The target is a DUF2147 domain-containing protein from Sphingomonadaceae.

Target sequence: MRRLAALALLLAATPAAAQGPVAPPDPVFGTWANPKHSIEVRTALCGADLCGAIVAASPQAEQDARDAGIDRLIGIELLRDYRKTGDARWSGTVFVPDMGRSFTSRIVQVSPNLLRISGCILGGLICKSQDWTRV

Starting nanobody, numbered sequentially like the target: QVQLVESGGGLVQPGGSLRLSCAASGFDIRFSYMNWYRQVPGQGLEWVTSITLSGSTKYADSVKGRFTVSRDNPKSTVSLQMNSLKPEDTGVYYCMAMNIQLSDRYHWGQGTQVTVSS

This is the structural model for those sequences.
């Protein structure tokens, strides 16, 4: 015989606001691999902006990083403070660890499984793009 | 198990200050975007502030200049210093973490009540 757990109590007061953010996830959020599949970046909200950090790296990528004086790739924030500029479009900053430098950057989600990430110089006049795929 | 526990809420008069704390366990907050949200009566859930993995901070316009977020990674805590409090700041304050290493993306604390009233 099991007894019912009585507890009435009330929980009392559980705040009605125990729920998380109510907006549906934007498809830009996820885990994305660079073209070589040597690095995976997880995209996340940082306030109202889009950010992203390395969550996986191949053994060779980690070794190349150590050779360049970088102790650990995991946790490095590559994508910084991207503001949405239109449907499926963002503008912000990409950090390149082996150069120790940041660049103006744009992200375009080309399809549900493909992000085009560009780094730009000369005020945005010259850009180089990579296509990252969802993993 | 992942857990976030907020503390430091209470009753305070307008113009006063409170310091909220969010203690995290079950994950490494060095790999987390940390956030504060609040549930204000009659207004739904509202983003308050964030601090990124690189330490960059962002604030809602309604709290800029009055609130300061910080993180202490060795102690696995995030703090929210709230100064010059107004009745409009009344609500339940929630800590939220997005850890880049975990598969379920968002973790919420239980909330702590802040009441600003004469």
């Amino acid at each position: 015989m099991r007894r019912l757990a009585a507890l009435a109590l009330l929980l009392a007061a559980t705040p009605a606001a125990a729920q998380g953010p109510v907006a549906p996830p934007d498809p830009v959020f996820g885990t994305w691999a660079n073209p070589k599949h040597s690095i995976e970046v997880r995209t996340a909200l940082c306030g109202a902006d889009l950010c992203g950090a390395i969550v996986a790296a191949s053994p060779q990528a980690e070794q190349d990083a150590r050779d360049a004086g970088i102790d650990r790739l995991i946790g490095i924030e590559l994508l910084r403070d991207y503001r949405k500029t239109g449907d499926a479009r963002w503008s912000g900053t990409v950090f390149v660890p082996d150069m120790g430098r940041s660049f103006t950057s744009r992200i375009v989600q080309v399809s549900p499984n493909l992000l085009r990430i560009s780094g730009c110089i000369l005020g945005g006049l010259i850009c180089k793009s990579q296509d990252w795929t969802r993993v | 198990q992942v857990q976030l526990v907020e503390s430091g809420g209470g009753l305070v008069q307008p113009g006063g200050s409170l310091r909220l704390s969010c203690a995290a366990s079950g994950f490494d907050i060095r790999f987390s975007y940390m956030n504060w949200y609040r549930q204000v009566p009659g207004q739904g859930l509202e983003w308050v502030t964030s601090i990124t993995l690189s330490g960059s901070t962002k604030y809602a316009d309604s709290v800029k200049g009055r609130f300061t977020v910080s993180r202490d990674n060795p102690k696995s805590t995030v703090s929210l210093q709230m100064n010059s409090l107004k009745p409009e700041d009344t609500g339940v304050y929630y800590c939220m973490a997005m850890n880049i290493q975990l598969s379920d993306r968002y973790h919420w604390g239980q909330g702590t009540q802040v009441t600003v009233s004469s």

All structures and binding effects here are computed by a model rather than measured.

Problem: What happens when the nanobody's CDR2 receives S50G and K58G?

Solution: The variant is predicted to bind far worse, with no reliable placement on the target. S50 hydrogen-bonds to the backbone of target G47, while K58 rests against target D49 and forms salt bridges with D49 and D81. Glycine offers neither hydroxyl nor charge, so either loss could be responsible.

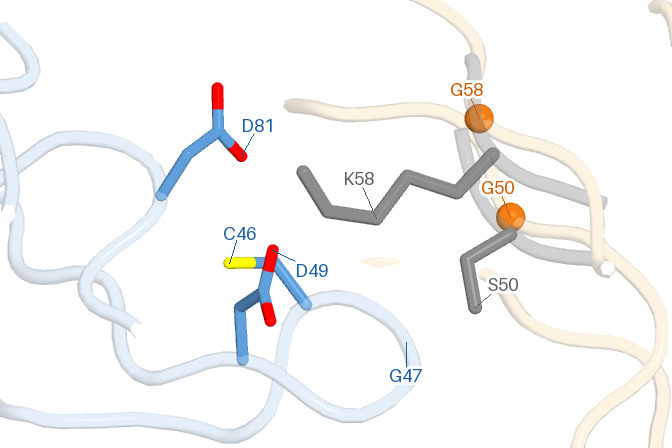
K58G and S50G near target G47, D49 and D81, with old side chains gray, new ones orange and target residues blue. Dashes in these pictures mark polar contacts in a single prediction; only those that persist from model to model count as bonds in the text.

Problem: How does the starting design respond to Y33G in CDR1 with Y106F in CDR3?

Solution: It becomes far inferior by the score, and its pose is uncertain. Y33 lies against target A44, C46, C51 and E77, and hydrogen-bonds to E77 and the G52 backbone. Y106 only grazes target L45, making Y33G the likelier cause, though the pair is not separated.

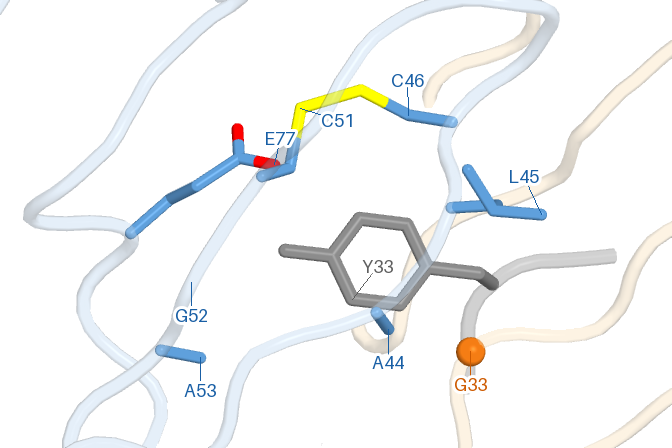
Y33G beside target A44, C46, C51, G52 and E77.

Problem: What does F31A, in CDR1, do alone?

Solution: It is predicted to impair binding severely, leaving no dependable pose. The F31 ring covers target I74 and G75, a nonpolar loop patch that alanine's methyl group is probably too short to reach.

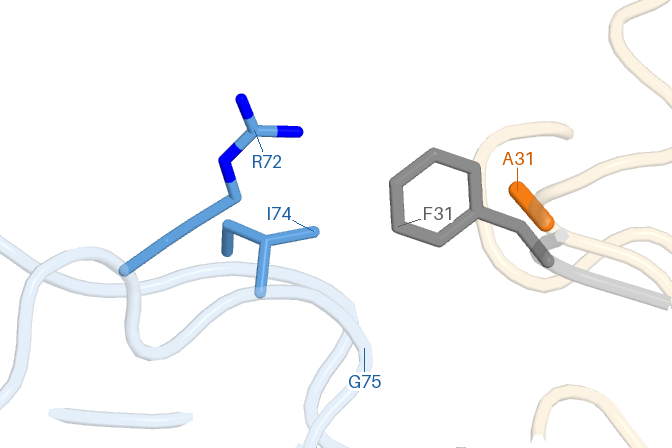
F31A with target R72, I74 and G75.

Problem: What about S50E and K58V in CDR2, together with Y106L in CDR3?

Solution: Predicted binding is far worse, and the model cannot settle on a complex. Valine cannot replace K58's salt bridges to target D49 and D81, and glutamate may be too long where serine meets the target G47 backbone. With Y106 also changed, no single mutation can be blamed.

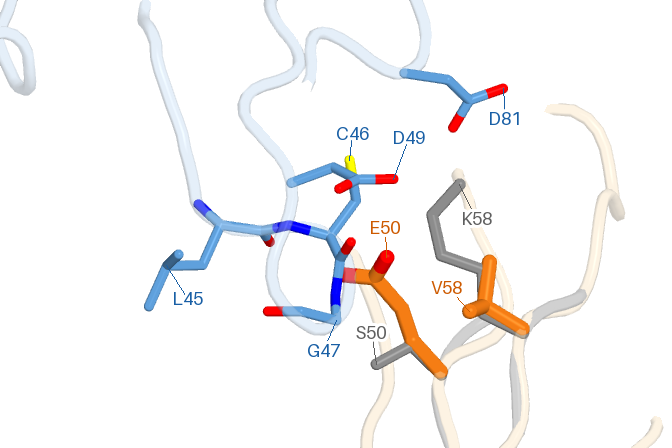
K58V and S50E, laid onto the earlier pose, near target G47, D49 and D81.

Problem: How much does S54T, one added methyl group in CDR2, matter?

Solution: This round is far inferior by the score, with no trustworthy pose. S54 hydrogen-bonds to target E77, and threonine keeps the hydroxyl, so the contacts alone do not explain the result. The branch may crowd the site or disturb the loop.

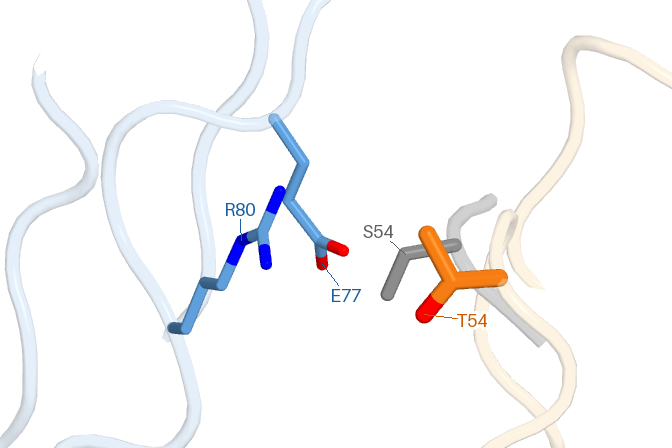
S54T next to target E77 and R80.

Problem: What follows from Y33A by itself?

Solution: The nanobody is predicted to bind far worse and has no convincing placement. Alanine gives up both the ring lying on target A44, C46 and C51 and the hydroxyl available to G52 and E77. This isolates position 33 as important.

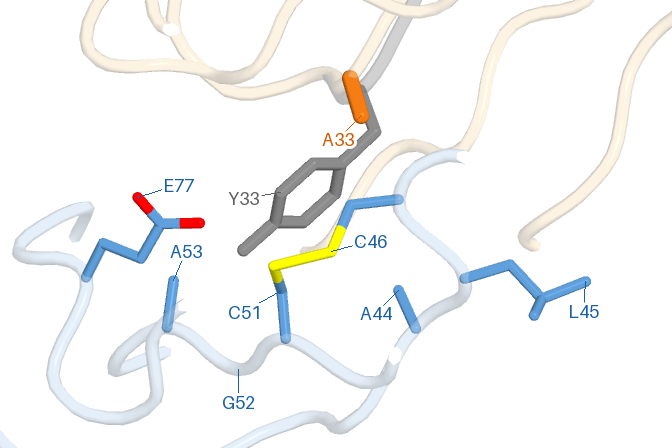
Y33A, laid onto the earlier pose, with target A44, C46, C51, G52 and E77.

Problem: What is the effect of L53F in CDR2?

Solution: A large impairment of binding is predicted, and the pose becomes unreliable. L53 sits against target G75. Phenylalanine is also hydrophobic, so its bulk and rigid shape are the likely difficulty this close to the target's backbone.

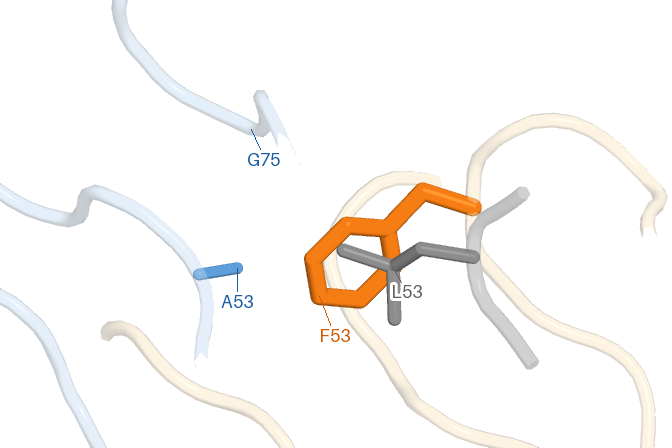
L53F near target A53 and G75.

Problem: How does Y33D compare with the starting design?

Solution: By the score it is far inferior, and no credible complex emerges. Aspartate removes the ring and would bring a negative charge toward target E77. Repulsion may contribute, but neutral alanine also fares badly, suggesting that losing the tyrosine is enough.

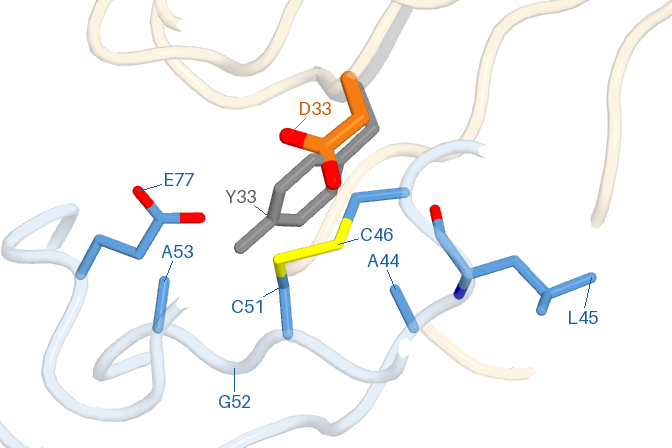
Y33D, laid onto the earlier pose, among target A44, C46, C51 and E77.

Problem: What does M98Q do in CDR3?

Solution: It is predicted to improve binding, and this variant becomes the best design so far. Methionine leans on target R42 and A44, whereas glutamine lies against L45 and hydrogen-bonds to its backbone. An amide suits an available backbone group on a strand, which plausibly explains the gain. The pose also shifts, bringing nanobody F31 against target R72 and nanobody R105 near the similarly charged target R42.

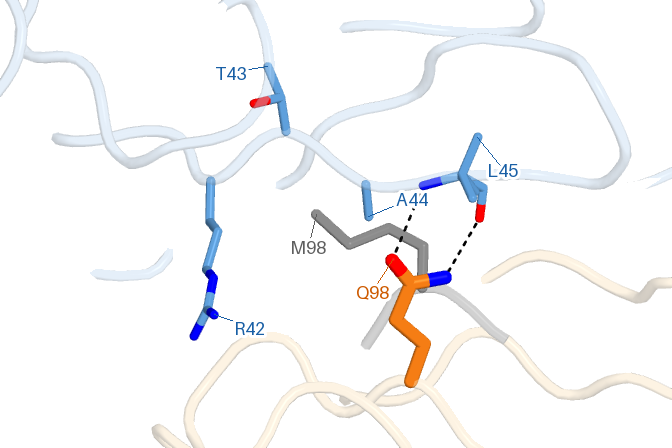
M98Q alongside target R42, A44 and L45.

Problem: With Q98 in place, what comes of Y33N in CDR1, S56F in CDR2 and Q98E in CDR3?

Solution: The combination is predicted to bind far worse, without a secure pose. Asparagine lacks tyrosine's ring, and glutamate cannot donate a hydrogen bond to the target L45 backbone as glutamine can. Phenylalanine adds bulk where S56 just brushes target D81. Earlier rounds suggest Y33N alone could suffice.

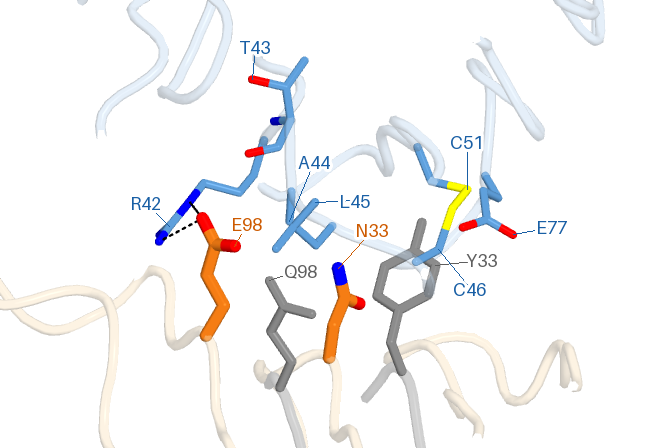
Y33N and Q98E with target A44, L45, C46, C51 and E77.

Problem: How do Q101L and S103G, both in CDR3, affect the M98Q design?

Solution: The result is superior by the score, so both mutations join the best design so far. Q101 only skims target R42 and I74, while leucine settles onto V55 and I74, a natural hydrophobic match. Position 103 stays marginal to R42, though glycine may let the loop adjust, so the credit cannot be divided.

Elsewhere, the nanobody's S54 backbone gains a hydrogen bond to target E77, and its R105 leaves target R42. Y33 loses its bond to target G52, and Q98 its packing on target L45.

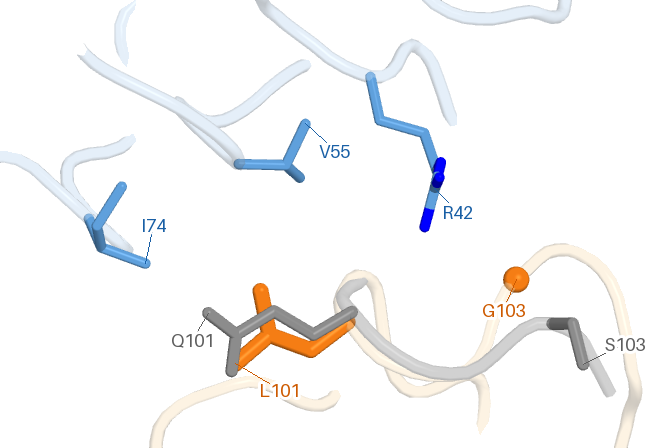
Q101L and S103G near target R42, V55 and I74.

Problem: What happens on adding I29F in CDR1 and D104T in CDR3?

Solution: Binding is predicted to be worse, and the pair is dropped. Position 29 has no lasting target contact with either side chain, and position 104 merely trades a glancing contact with target R42 for one with T43. The losses appear in CDR2, where L53 leaves target G75 and S54 loses its packing and backbone hydrogen bond with target E77. An indirect change in loop positioning may be responsible.

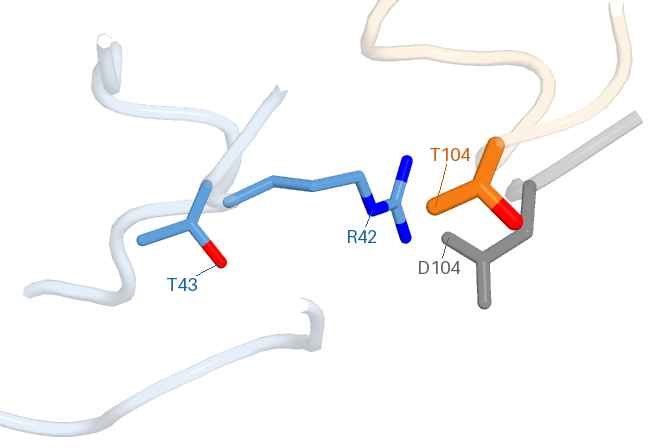
D104T beside target R42 and T43.

Problem: What do F31Y and Y33I do together in CDR1?

Solution: They are predicted to impair binding greatly. F31 touches target R72, I74 and G75, but tyrosine retains only G75. At position 33, isoleucine keeps target C46 while losing A44, C51 and E77, hydrogen bond included. Hydrophobicity alone seems insufficient there, although both positions lose contacts and either may matter.

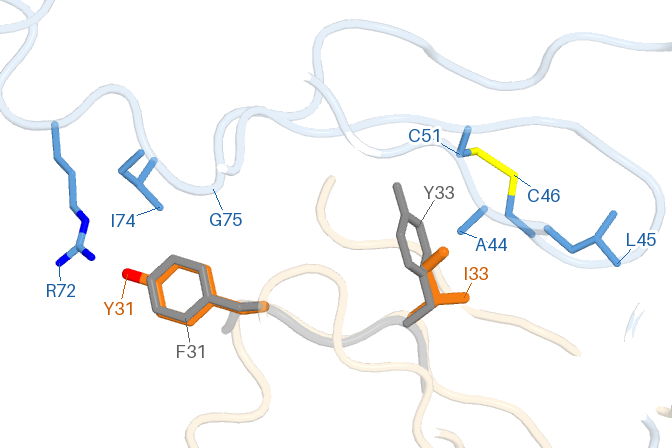
Y33I and F31Y with target A44, C46, C51, R72, I74 and G75.

Problem: What about D28E in CDR1 with D104T and R105E in CDR3?

Solution: Predicted binding is essentially unchanged, and the best design so far stands. Positions 28 and 105 make no persistent target contact before or after, and position 104 loses only a faint touch on target R42. Even a charge reversal seems to count for little away from the interface.

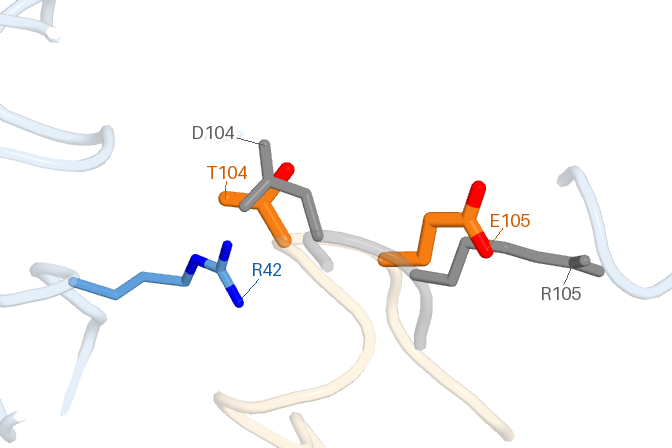
R105E and D104T near target R42.

Problem: How does the design respond to S50D in CDR2 with N99D and D104T in CDR3?

Solution: It is predicted to bind better, and all three mutations are kept. S50 by now only grazes target G47, whereas aspartate hydrogen-bonds to that backbone and nestles against C46. A short carboxylate can accept a bond from a backbone NH. Position 99 stays clear of the target and 104 only brushes R42, so S50D is the likeliest contributor, though it is not isolated.

Nanobody K58 also exchanges packing on target C46 for a hydrogen bond to its backbone. I100 gains packing on target R42 but leaves A53, and L101 gains a backbone hydrogen bond to R42 but leaves V55.

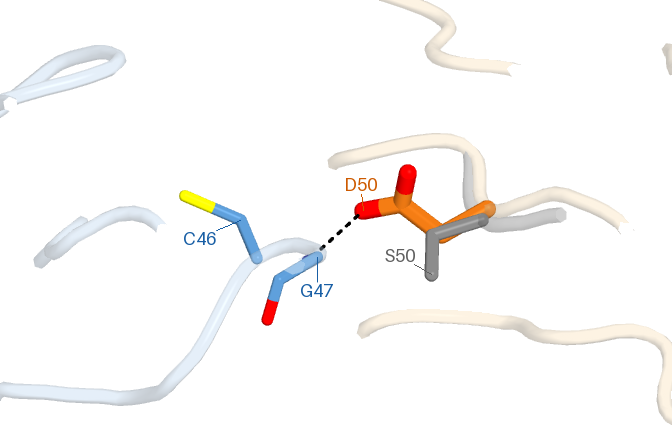
S50D against target C46 and G47.

The best design overall carries S50D, M98Q, N99D, Q101L, S103G and D104T. It has a confidently modelled interface and is predicted to bind far better than the start.

Final sequence: QVQLVESGGGLVQPGGSLRLSCAASGFDIRFSYMNWYRQVPGQGLEWVTDITLSGSTKYADSVKGRFTVSRDNPKSTVSLQMNSLKPEDTGVYYCMAQDILLGTRYHWGQGTQVTVSS

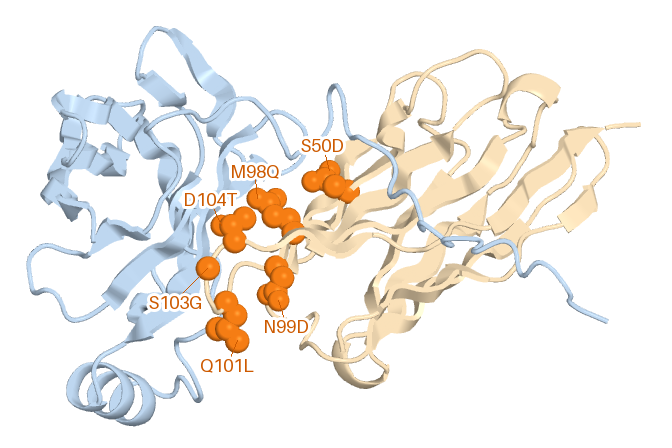
The whole final complex, with the target pale blue, the nanobody pale orange and side chains that differ from the start as orange spheres.

What does this target want from a binder? The predictions favor tyrosine at nanobody position 33, covering target A44, C46 and C51 while hydrogen-bonding to G52 and E77. They favor phenylalanine at 31 and leucine at 53 on the target's I74–G75 loop, and an unbranched serine at 54 facing target E77. Lysine at 58 complements target D49 and D81, though it is never changed alone.

The predictions also favor polar partners for the target's backbone: glutamine at 98 for L45 and, less certainly, aspartate at 50 for G47. In CDR3, I100 packs on target R42 and V55, and both it and L101 hydrogen-bond to R42 through their backbones.

They argue against replacing Y33, shrinking F31, enlarging L53 or branching S54, and probably against removing K58's charge. Changes at nanobody positions 28, 104 and 105 appear to offer little.